# A helical minibinder meets an SCP2 domain

We start with a 69-residue minibinder of three helices. Its first helix lies along a largely hydrophobic site on the target, an SCP2 domain-containing protein from Bacillales, while the other two make only light contact. Every structure and binding outcome here is a computer prediction, with nothing measured.

The starting design: SMDILIRLLYAINSVMIFMLIIKMERRAEEGEESEEEREEREETMKAFKSLLEEQQRTIRKGLEKVKAQ

The target: MTAVKDIFQLIDSQLKEDPSRADGIVAVYQFNLSGADPGVYQVVLRPDAGFVVEGEQETADCTLSMDSDDFKKMVDGELNGTEAFMSGRLRIDGDMGLALRLQEVLAAYNSANQ

Predicted complex (target, then binder):
């Protein structure tokens, strides 16, 4: 329904309007999407800036690979990420230490936003 | 909008911690885990349980709002 490009364009515009939206998160996340709406996107989060680019522009700290329809379901909360991983619908490569460093920061953001 | 990015990163982070737990469990099963490594595994499991509880709570809230209309 919603195009993958539209999802990333929304994320990009929100980050550019207020870079503080991702304070405390410094990482490059890459999304390799396949299937009906394929593409490569990177979400670049820096201390003073955040933005999205198309393609593999920077070295990613974490790379997610999945079918575009499954990605949309995960974004909508209709597909559990851990379940998708266990069933082979999601692959993640990257720095596992990043996950440990960011766990509390991400949990705090999620709780505060209700 | 910002909810989408944070939820997405949270989901990815949960999977990465789960992957780390699987690796640690396999090492423990192979009989090479030290007491220090056991403590690290327990802390990682605690982080994973915290992430799972937050994820389930968020999904439940969303479903309840839809049903209440």
């Amino acid at each position: 329904m919603t195009a993958v490009k539209d999802i990333f364009q929304l994320i990009d515009s929100q980050l550019k309007e207020d870079p503080s939206r991702a304070d405390g998160i410094v990482a490059v996340y890459q999304f390799n999407l396949s299937g009906a709406d394929p593409g490569v996107y990177q979400v670049v989060l820096r201390p003073d800036a955040g933005f999205v680019v198309e393609g593999e522009q920077e070295t990613a700290d974490c790379t997610l690979s999945m079918d575009s329809d499954d990605f949309k379901k995960m974004v909508d909360g209709e597909l559990n990420g851990t379940e998708a991983f266990m069933s082979g619908r999601l692959r993640i490569d990257g720095d596992m230490g990043l996950a440990l460093r960011l766990q509390e920061v991400l949990a705090a953001y999620n709780s505060a936003n209700q | 909008s910002m909810d989408i990015l944070i939820r997405l990163l949270y989901a990815i982070n949960s999977v990465m911690i789960f992957m780390l737990i699987i690796k640690m469990e396999r090492r423990a099963e192979e009989g090479e885990e030290s007491e220090e490594e056991r403590e690290e595994r327990e802390e990682t499991m605690k982080a994973f349980k915290s992430l799972l509880e937050e994820q389930q709570r968020t999904i439940r809230k969303g479903l309840e709002k839809v049903k209440a209309q």

Each mutant is built on the best design so far, which we call the reference. Mutations always refer to the binder, and target residues are labelled as such.

## R7Y, V15L and M16R

In the first helix, Arg7 hydrogen-bonds to the backbone of target Val75, while Val15 and Met16 meet around target Ile92. This variant shows far poorer predicted binding. No reliable pose emerges, but burying arginine's charge in methionine's greasy surroundings is a plausible cost.

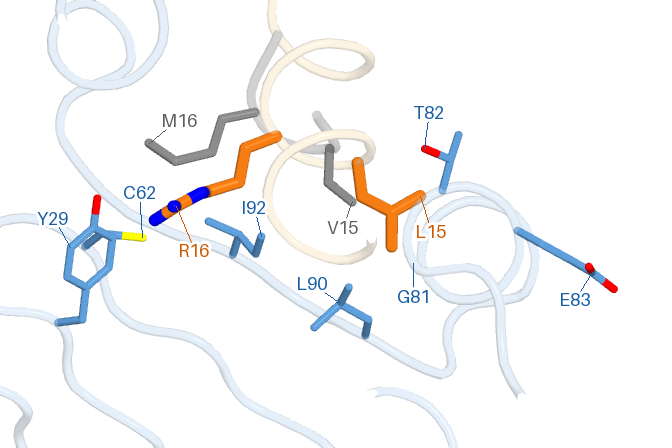
V15L and M16R, laid onto the earlier pose near target Cys62, Gly81 and Ile92, with old side chains gray, new ones orange and target residues blue. Only one of the repeated predictions is pictured each time, with dashes for its possible hydrogen bonds; the discussion ignores those that don't recur across predictions.

## Y10Q, M45I and T58V

Tyr10 rests on target Leu106, Ala107 and Asn110. Second-helix Met45 has no lasting contact, and third-helix Thr58 grazes target Asn110. Against the reference, these mutations raise predicted affinity, and we keep all three. Gln10 hydrogen-bonds to target Asn110 and Val58 packs against it, so a better fit there may explain the gain.

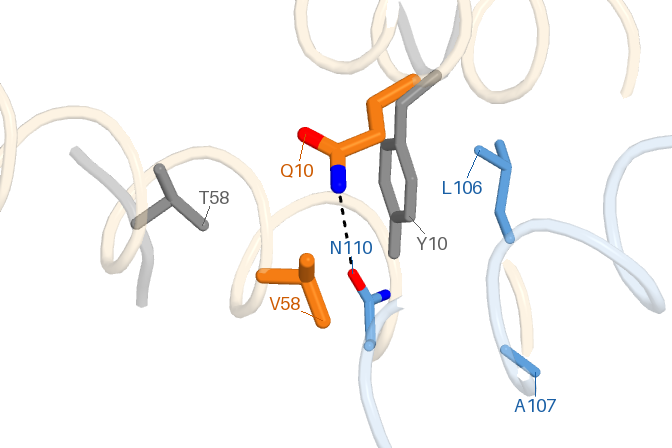
Y10Q and T58V beside target Leu106, Ala107 and Asn110.

## I12T and N13Q

Midway along the first helix, Ile12 touches target Tyr29, Phe31 and Leu64, and Asn13 bonds to the backbone of target Ala99. When you put in both mutations, predicted affinity falls. Gln13 keeps the bond, but Thr12 leaves both aromatic rings, suggesting a loss of hydrophobic packing.

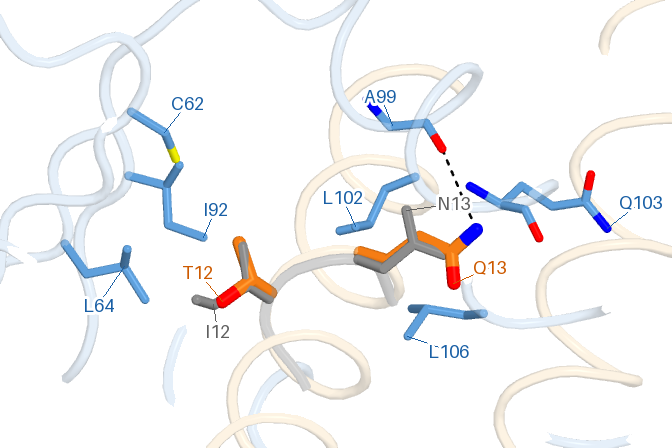
I12T and N13Q near target Leu64, Ala99 and Gln103.

## L5R, I12L and N13Y

Leu5 lies against target Ile11 and Leu15, and changes here along with the same central pair. Introduced into the reference, the trio produces a large loss in modelled binding. Without a dependable pose, we can only suspect buried charge at position 5 or crowding at 13.

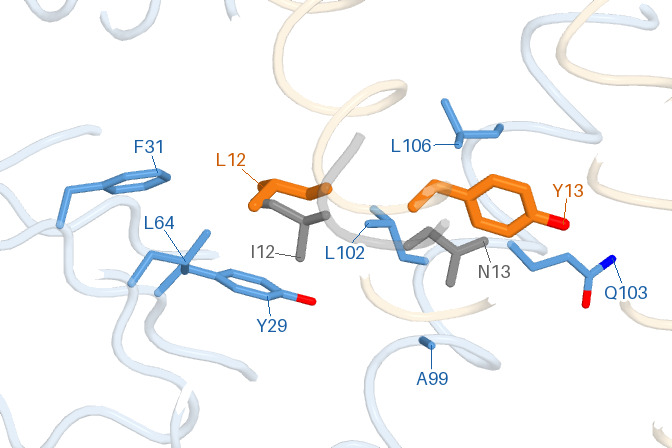
I12L and N13Y near target Tyr29, Phe31 and Ala99.

## N13A, M19I and V58I

Asn13 bonds to target Ala99, Met19 touches target Phe85 and Met96, and Val58 meets target Asn110. These mutations make little difference to predicted binding, so the reference stays. Positions 13 and 10 lose hydrogen bonds, but added hydrophobic contacts, including Ile19 with target Ile92, may compensate.

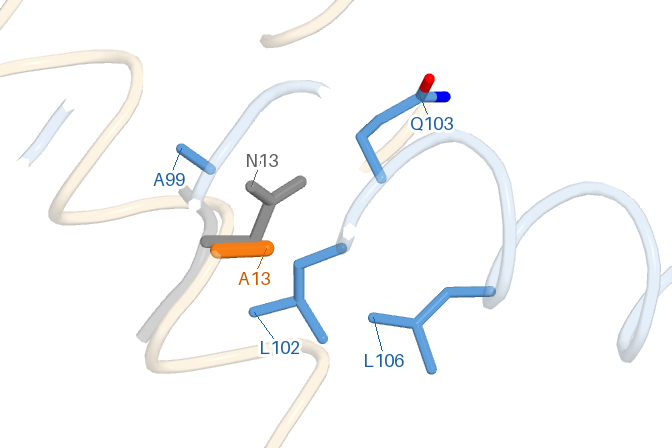
N13A beside target Ala99, Leu102 and Gln103.

## I12T, N13Q and L52P

We revisit the pair facing target Tyr29 and Ala99, now also mutating Leu52, a loop residue with no stable target contact. This sequence is predicted to bind more tightly and becomes the reference. Because the pair alone loses on the same background, proline makes the difference. Pro52 reaches target Asn110, and its rigid ring may steady the loop. Nearby, binder Lys46 gains a salt bridge to target Glu104.

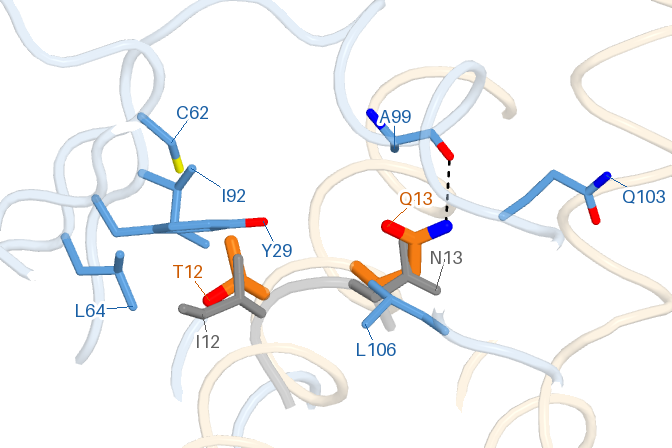
I12T and N13Q near target Tyr29, Ile92 and Ala99.

## M16Y, T44L and G62Y

Met16 nestles among target Cys62, Met96 and Ala99. Thr44 skims target Leu100, and Gly62 skims target Met86. The variant shows poorer computed binding. Tyr16 adds target Ile92 and Asp95, and Tyr62 settles on target Glu83 and Met86. Binder Leu20 lets go of target Leu100, but the contacts offer no clear explanation.

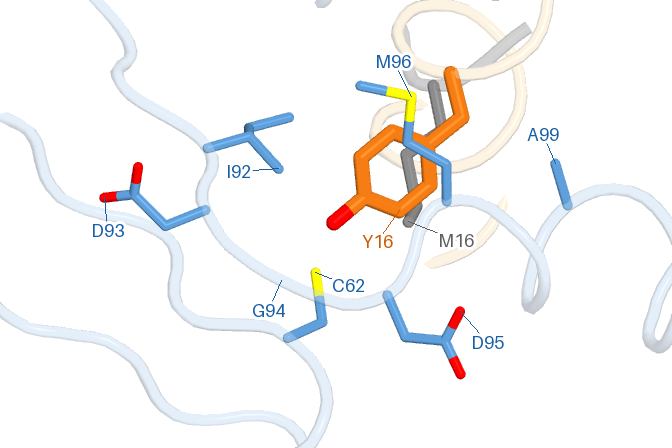
M16Y among target Cys62, Ile92, Asp95 and Met96.

## L51Q and G62L

Loop residue Leu51 only brushes target Asn110, and third-helix Gly62 hardly reaches target Met86. Relative to the reference, the pair raises predicted affinity, and both are carried forward. Gln51 stays peripheral, whereas Leu62 covers target Thr82, Glu83 and Met86. Filling the space beside glycine is the likely benefit, though neither mutation is tested alone.

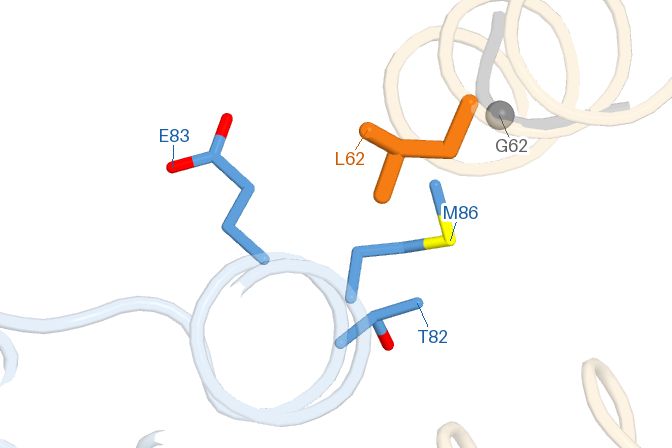
G62L against target Thr82, Glu83 and Met86.

## I4F and S50Y

Ile4, early in the first helix, touches target Ile11 and Val75, while second-helix Ser50 hydrogen-bonds to target Gln103. When you install both rings, predicted affinity falls sharply. Phe4 reaches target Phe71 and Met74, but binder Leu8 loses target Phe71 and Val75, and Tyr50 gives up the hydrogen bond. The added bulk seems to displace useful interactions.

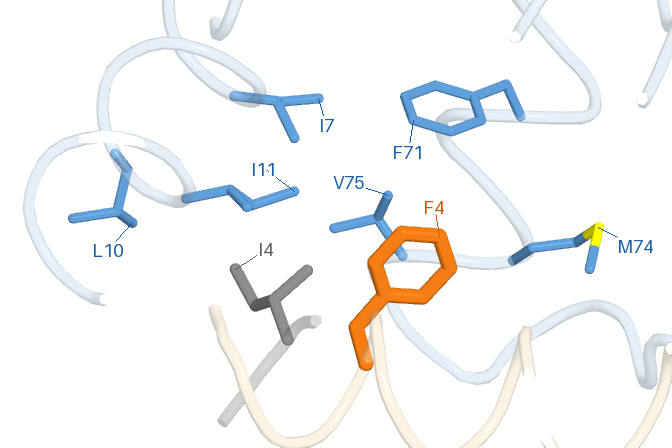
I4F among target Ile11, Phe71, Met74 and Val75.

## L20M, A47S and I59E

Leu20 rests on target Met96 and Leu100, Ala47 meets target Gln103, and Ile59 grazes target Thr82. Together, the mutations produce almost no net change in modelled binding and are not kept. Met20 keeps leucine's partners, while Ser47 and Glu59 hydrogen-bond to theirs. Those bonds may merely repay the cost of shedding water.

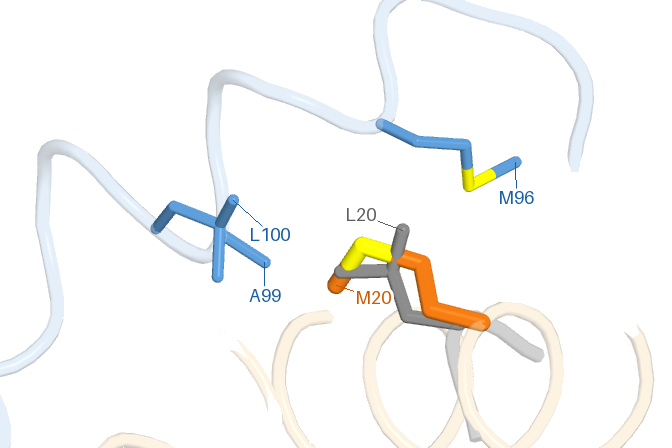
L20M beside target Met96, Ala99 and Leu100.

## Q13K, F18T and A47Q

Gln13 bonds to target Ala99 and Gln103, the latter also touching Ala47. First-helix Phe18 covers target Thr82, Phe85 and Met86. These mutations are expected to impair binding severely. The pose shifts, Lys13 loses the backbone bond, and Thr18 has no lasting contact, probably being too small to replace the ring.

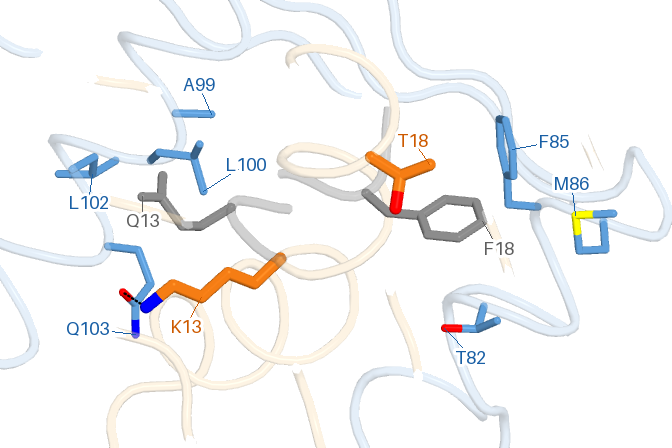
Q13K and F18T with target Phe85, Met86, Ala99 and Gln103.

## M2S, V58Q and L62H

Near the binder's tip, Met2 brushes target Gln14, while Val58 and Leu62 both lean on target Glu83. This sequence is predicted to bind more loosely. Gln58 moves to target Asn80, His62 keeps leucine's partners, and binder Gln55 loses its bond to target Thr82. The more polar pair may fit this patch less well.

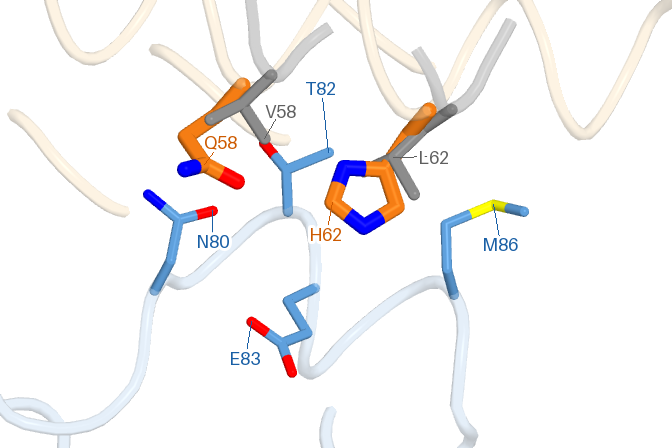
V58Q and L62H near target Asn80, Thr82, Glu83 and Met86.

## I6M, R7Y and M16W

Ile6 touches target Tyr109, Arg7 bonds to target Val75, and Met16 sits between target Ile92 and Ala99. The variant shows much poorer predicted binding. Tyr7 bonds to the backbone of target Met74 instead, and Trp16 extends to target Gly94 and Asp95. Binder Leu8, Val15 and Met19 all lose contacts, perhaps because the rings push the helix aside.

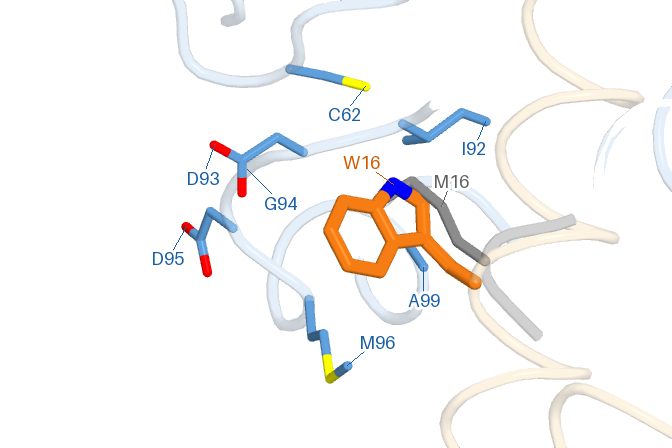
M16W among target Ile92, Gly94, Asp95 and Met96.

## A47K and S50Y

Ala47 and Ser50 both face target Gln103 from the second helix. Compared with the reference, this pair greatly lowers computed affinity. The placement is uncertain, but there may be too little room for large side chains here.

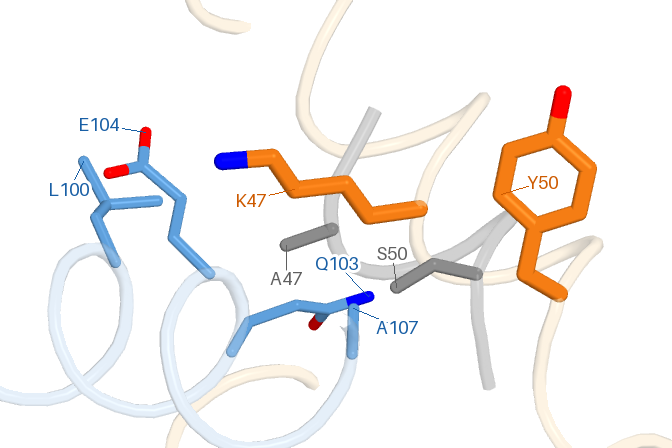
A47K and S50Y near target Leu100, Gln103 and Glu104.

## Q13A, M16L and Q55N

Gln13 and Met16 converge on target Ala99, and third-helix Gln55 bonds to target Asn80 and Thr82. When you shorten all three, predicted affinity drops steeply. Ala13 loses its hydrogen bonds, Leu16 retains only target Ala99, and Asn55 bonds only to target Asn80. Reach appears to matter.

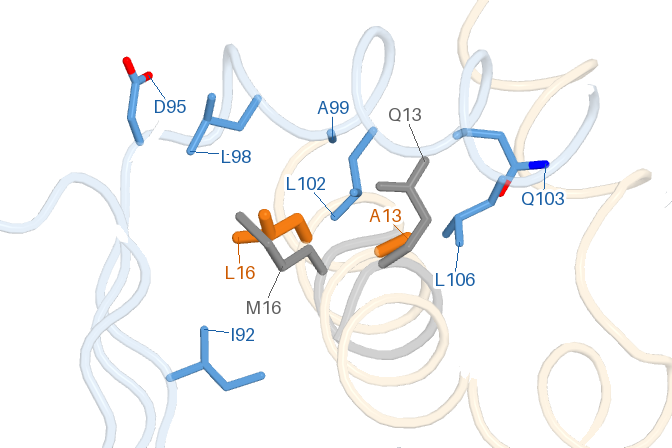
Q13A and M16L near target Ile92, Ala99 and Leu102.

## L9W and L20W

Along the first helix, Leu9 meets target Tyr29, and Leu20 meets target Met96 and Leu100. Placed in the reference, the tryptophans produce a large loss in predicted binding. No convincing pose results, so overcrowding remains a guess.

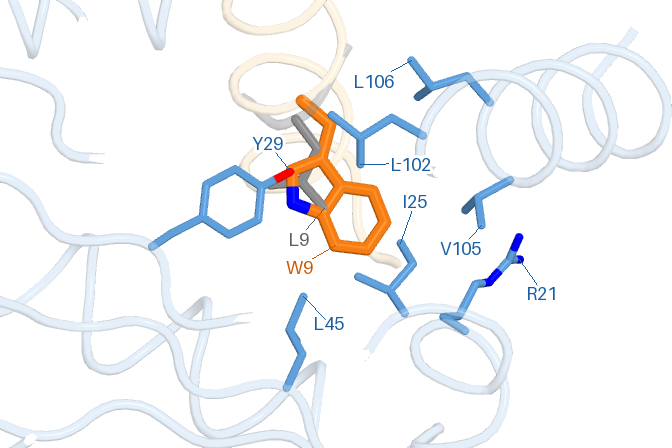
L9W among target Ile25, Tyr29, Leu102 and Leu106.

## M19V, S50T and Q51E

Met19 touches target Phe85, Ile92 and Met96, Ser50 bonds to target Gln103, and Gln51 skims target Asn110. These modest-looking mutations are expected to impair binding greatly. There is no trustworthy pose to explain why, although valine has less reach than methionine.

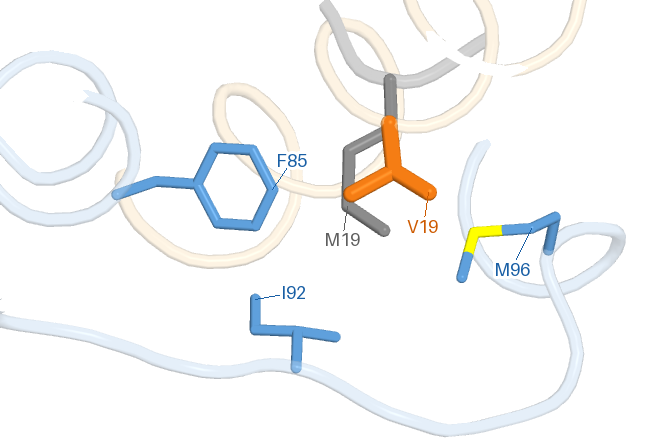
M19V beside target Phe85, Ile92 and Met96.

## S14H, F18Q and A47H

Ser14 grazes target Thr82, Phe18 covers the patch around target Phe85, and Ala47 meets target Gln103. This sequence is predicted to bind far more loosely. Its pose is unresolved, but losing a hydrophobic ring and enlarging two small residues could each contribute.

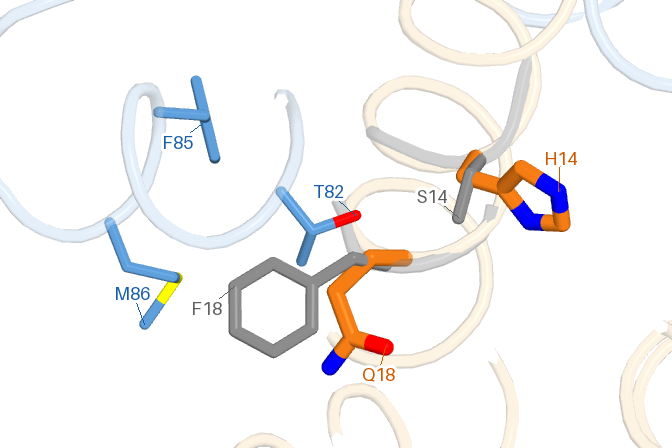
S14H and F18Q near target Thr82, Phe85 and Met86.

## Q13F and M19A

Gln13 bonds to target Ala99 and Gln103, while Met19 spans target Phe85, Ile92 and Met96. The variant shows far poorer modelled binding. Phe13 packs against the target helix but cannot make those bonds, and Ala19 retains only target Phe85. Both losses probably matter.

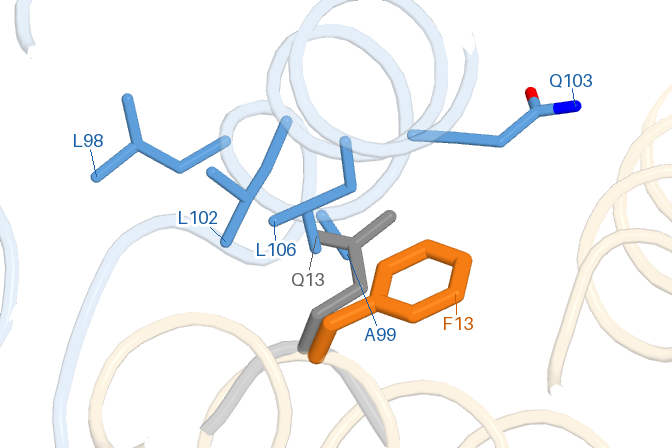
Q13F against target Ala99, Leu102, Gln103 and Leu106.

## The final design and what the target wants

The best design carries Y10Q, I12T, N13Q, M45I, L51Q, L52P, T58V and G62L, and its predicted binding is far better than the starting design's.

Its sequence: SMDILIRLLQATQSVMIFMLIIKMERRAEEGEESEEEREEREETIKAFKSQPEEQQRVIRKLLEKVKAQ

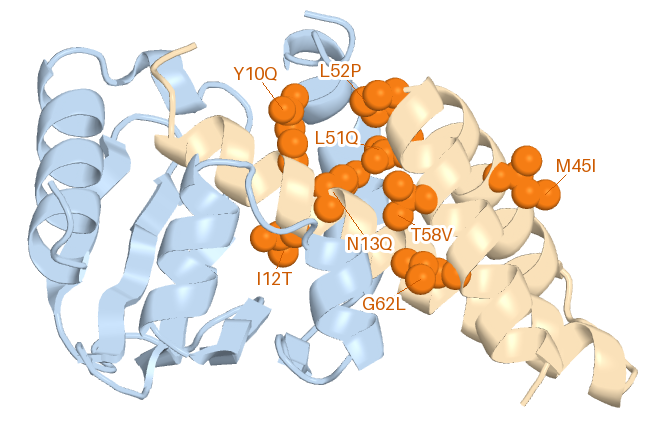
The final complex, with the target pale blue, the binder pale orange and side chains that differ from the start as orange spheres.

Since mutations arrive in groups, most lessons about single positions are inferences. The predictions favor a hydrophobic first helix, with Ile4, Leu5, Leu8, Leu9, Val15, Met16, Phe18, Met19 and Leu20 carrying the interface. Flexible methionine appears best at 16, an aromatic ring at 18, and methionine or isoleucine at 19.

They also favor polar side chains that reach hydrogen-bond partners, namely glutamine at 10, 13 and 55 and serine at 50. Beyond the first helix, they prefer a small residue at 47, proline at 52, and aliphatic side chains at 58 and 62. What they discourage is charge in the hydrophobic face, bulky rings in place of its aliphatic residues, large side chains at 47 and 50, and trimming the anchors at 16, 18 and 19.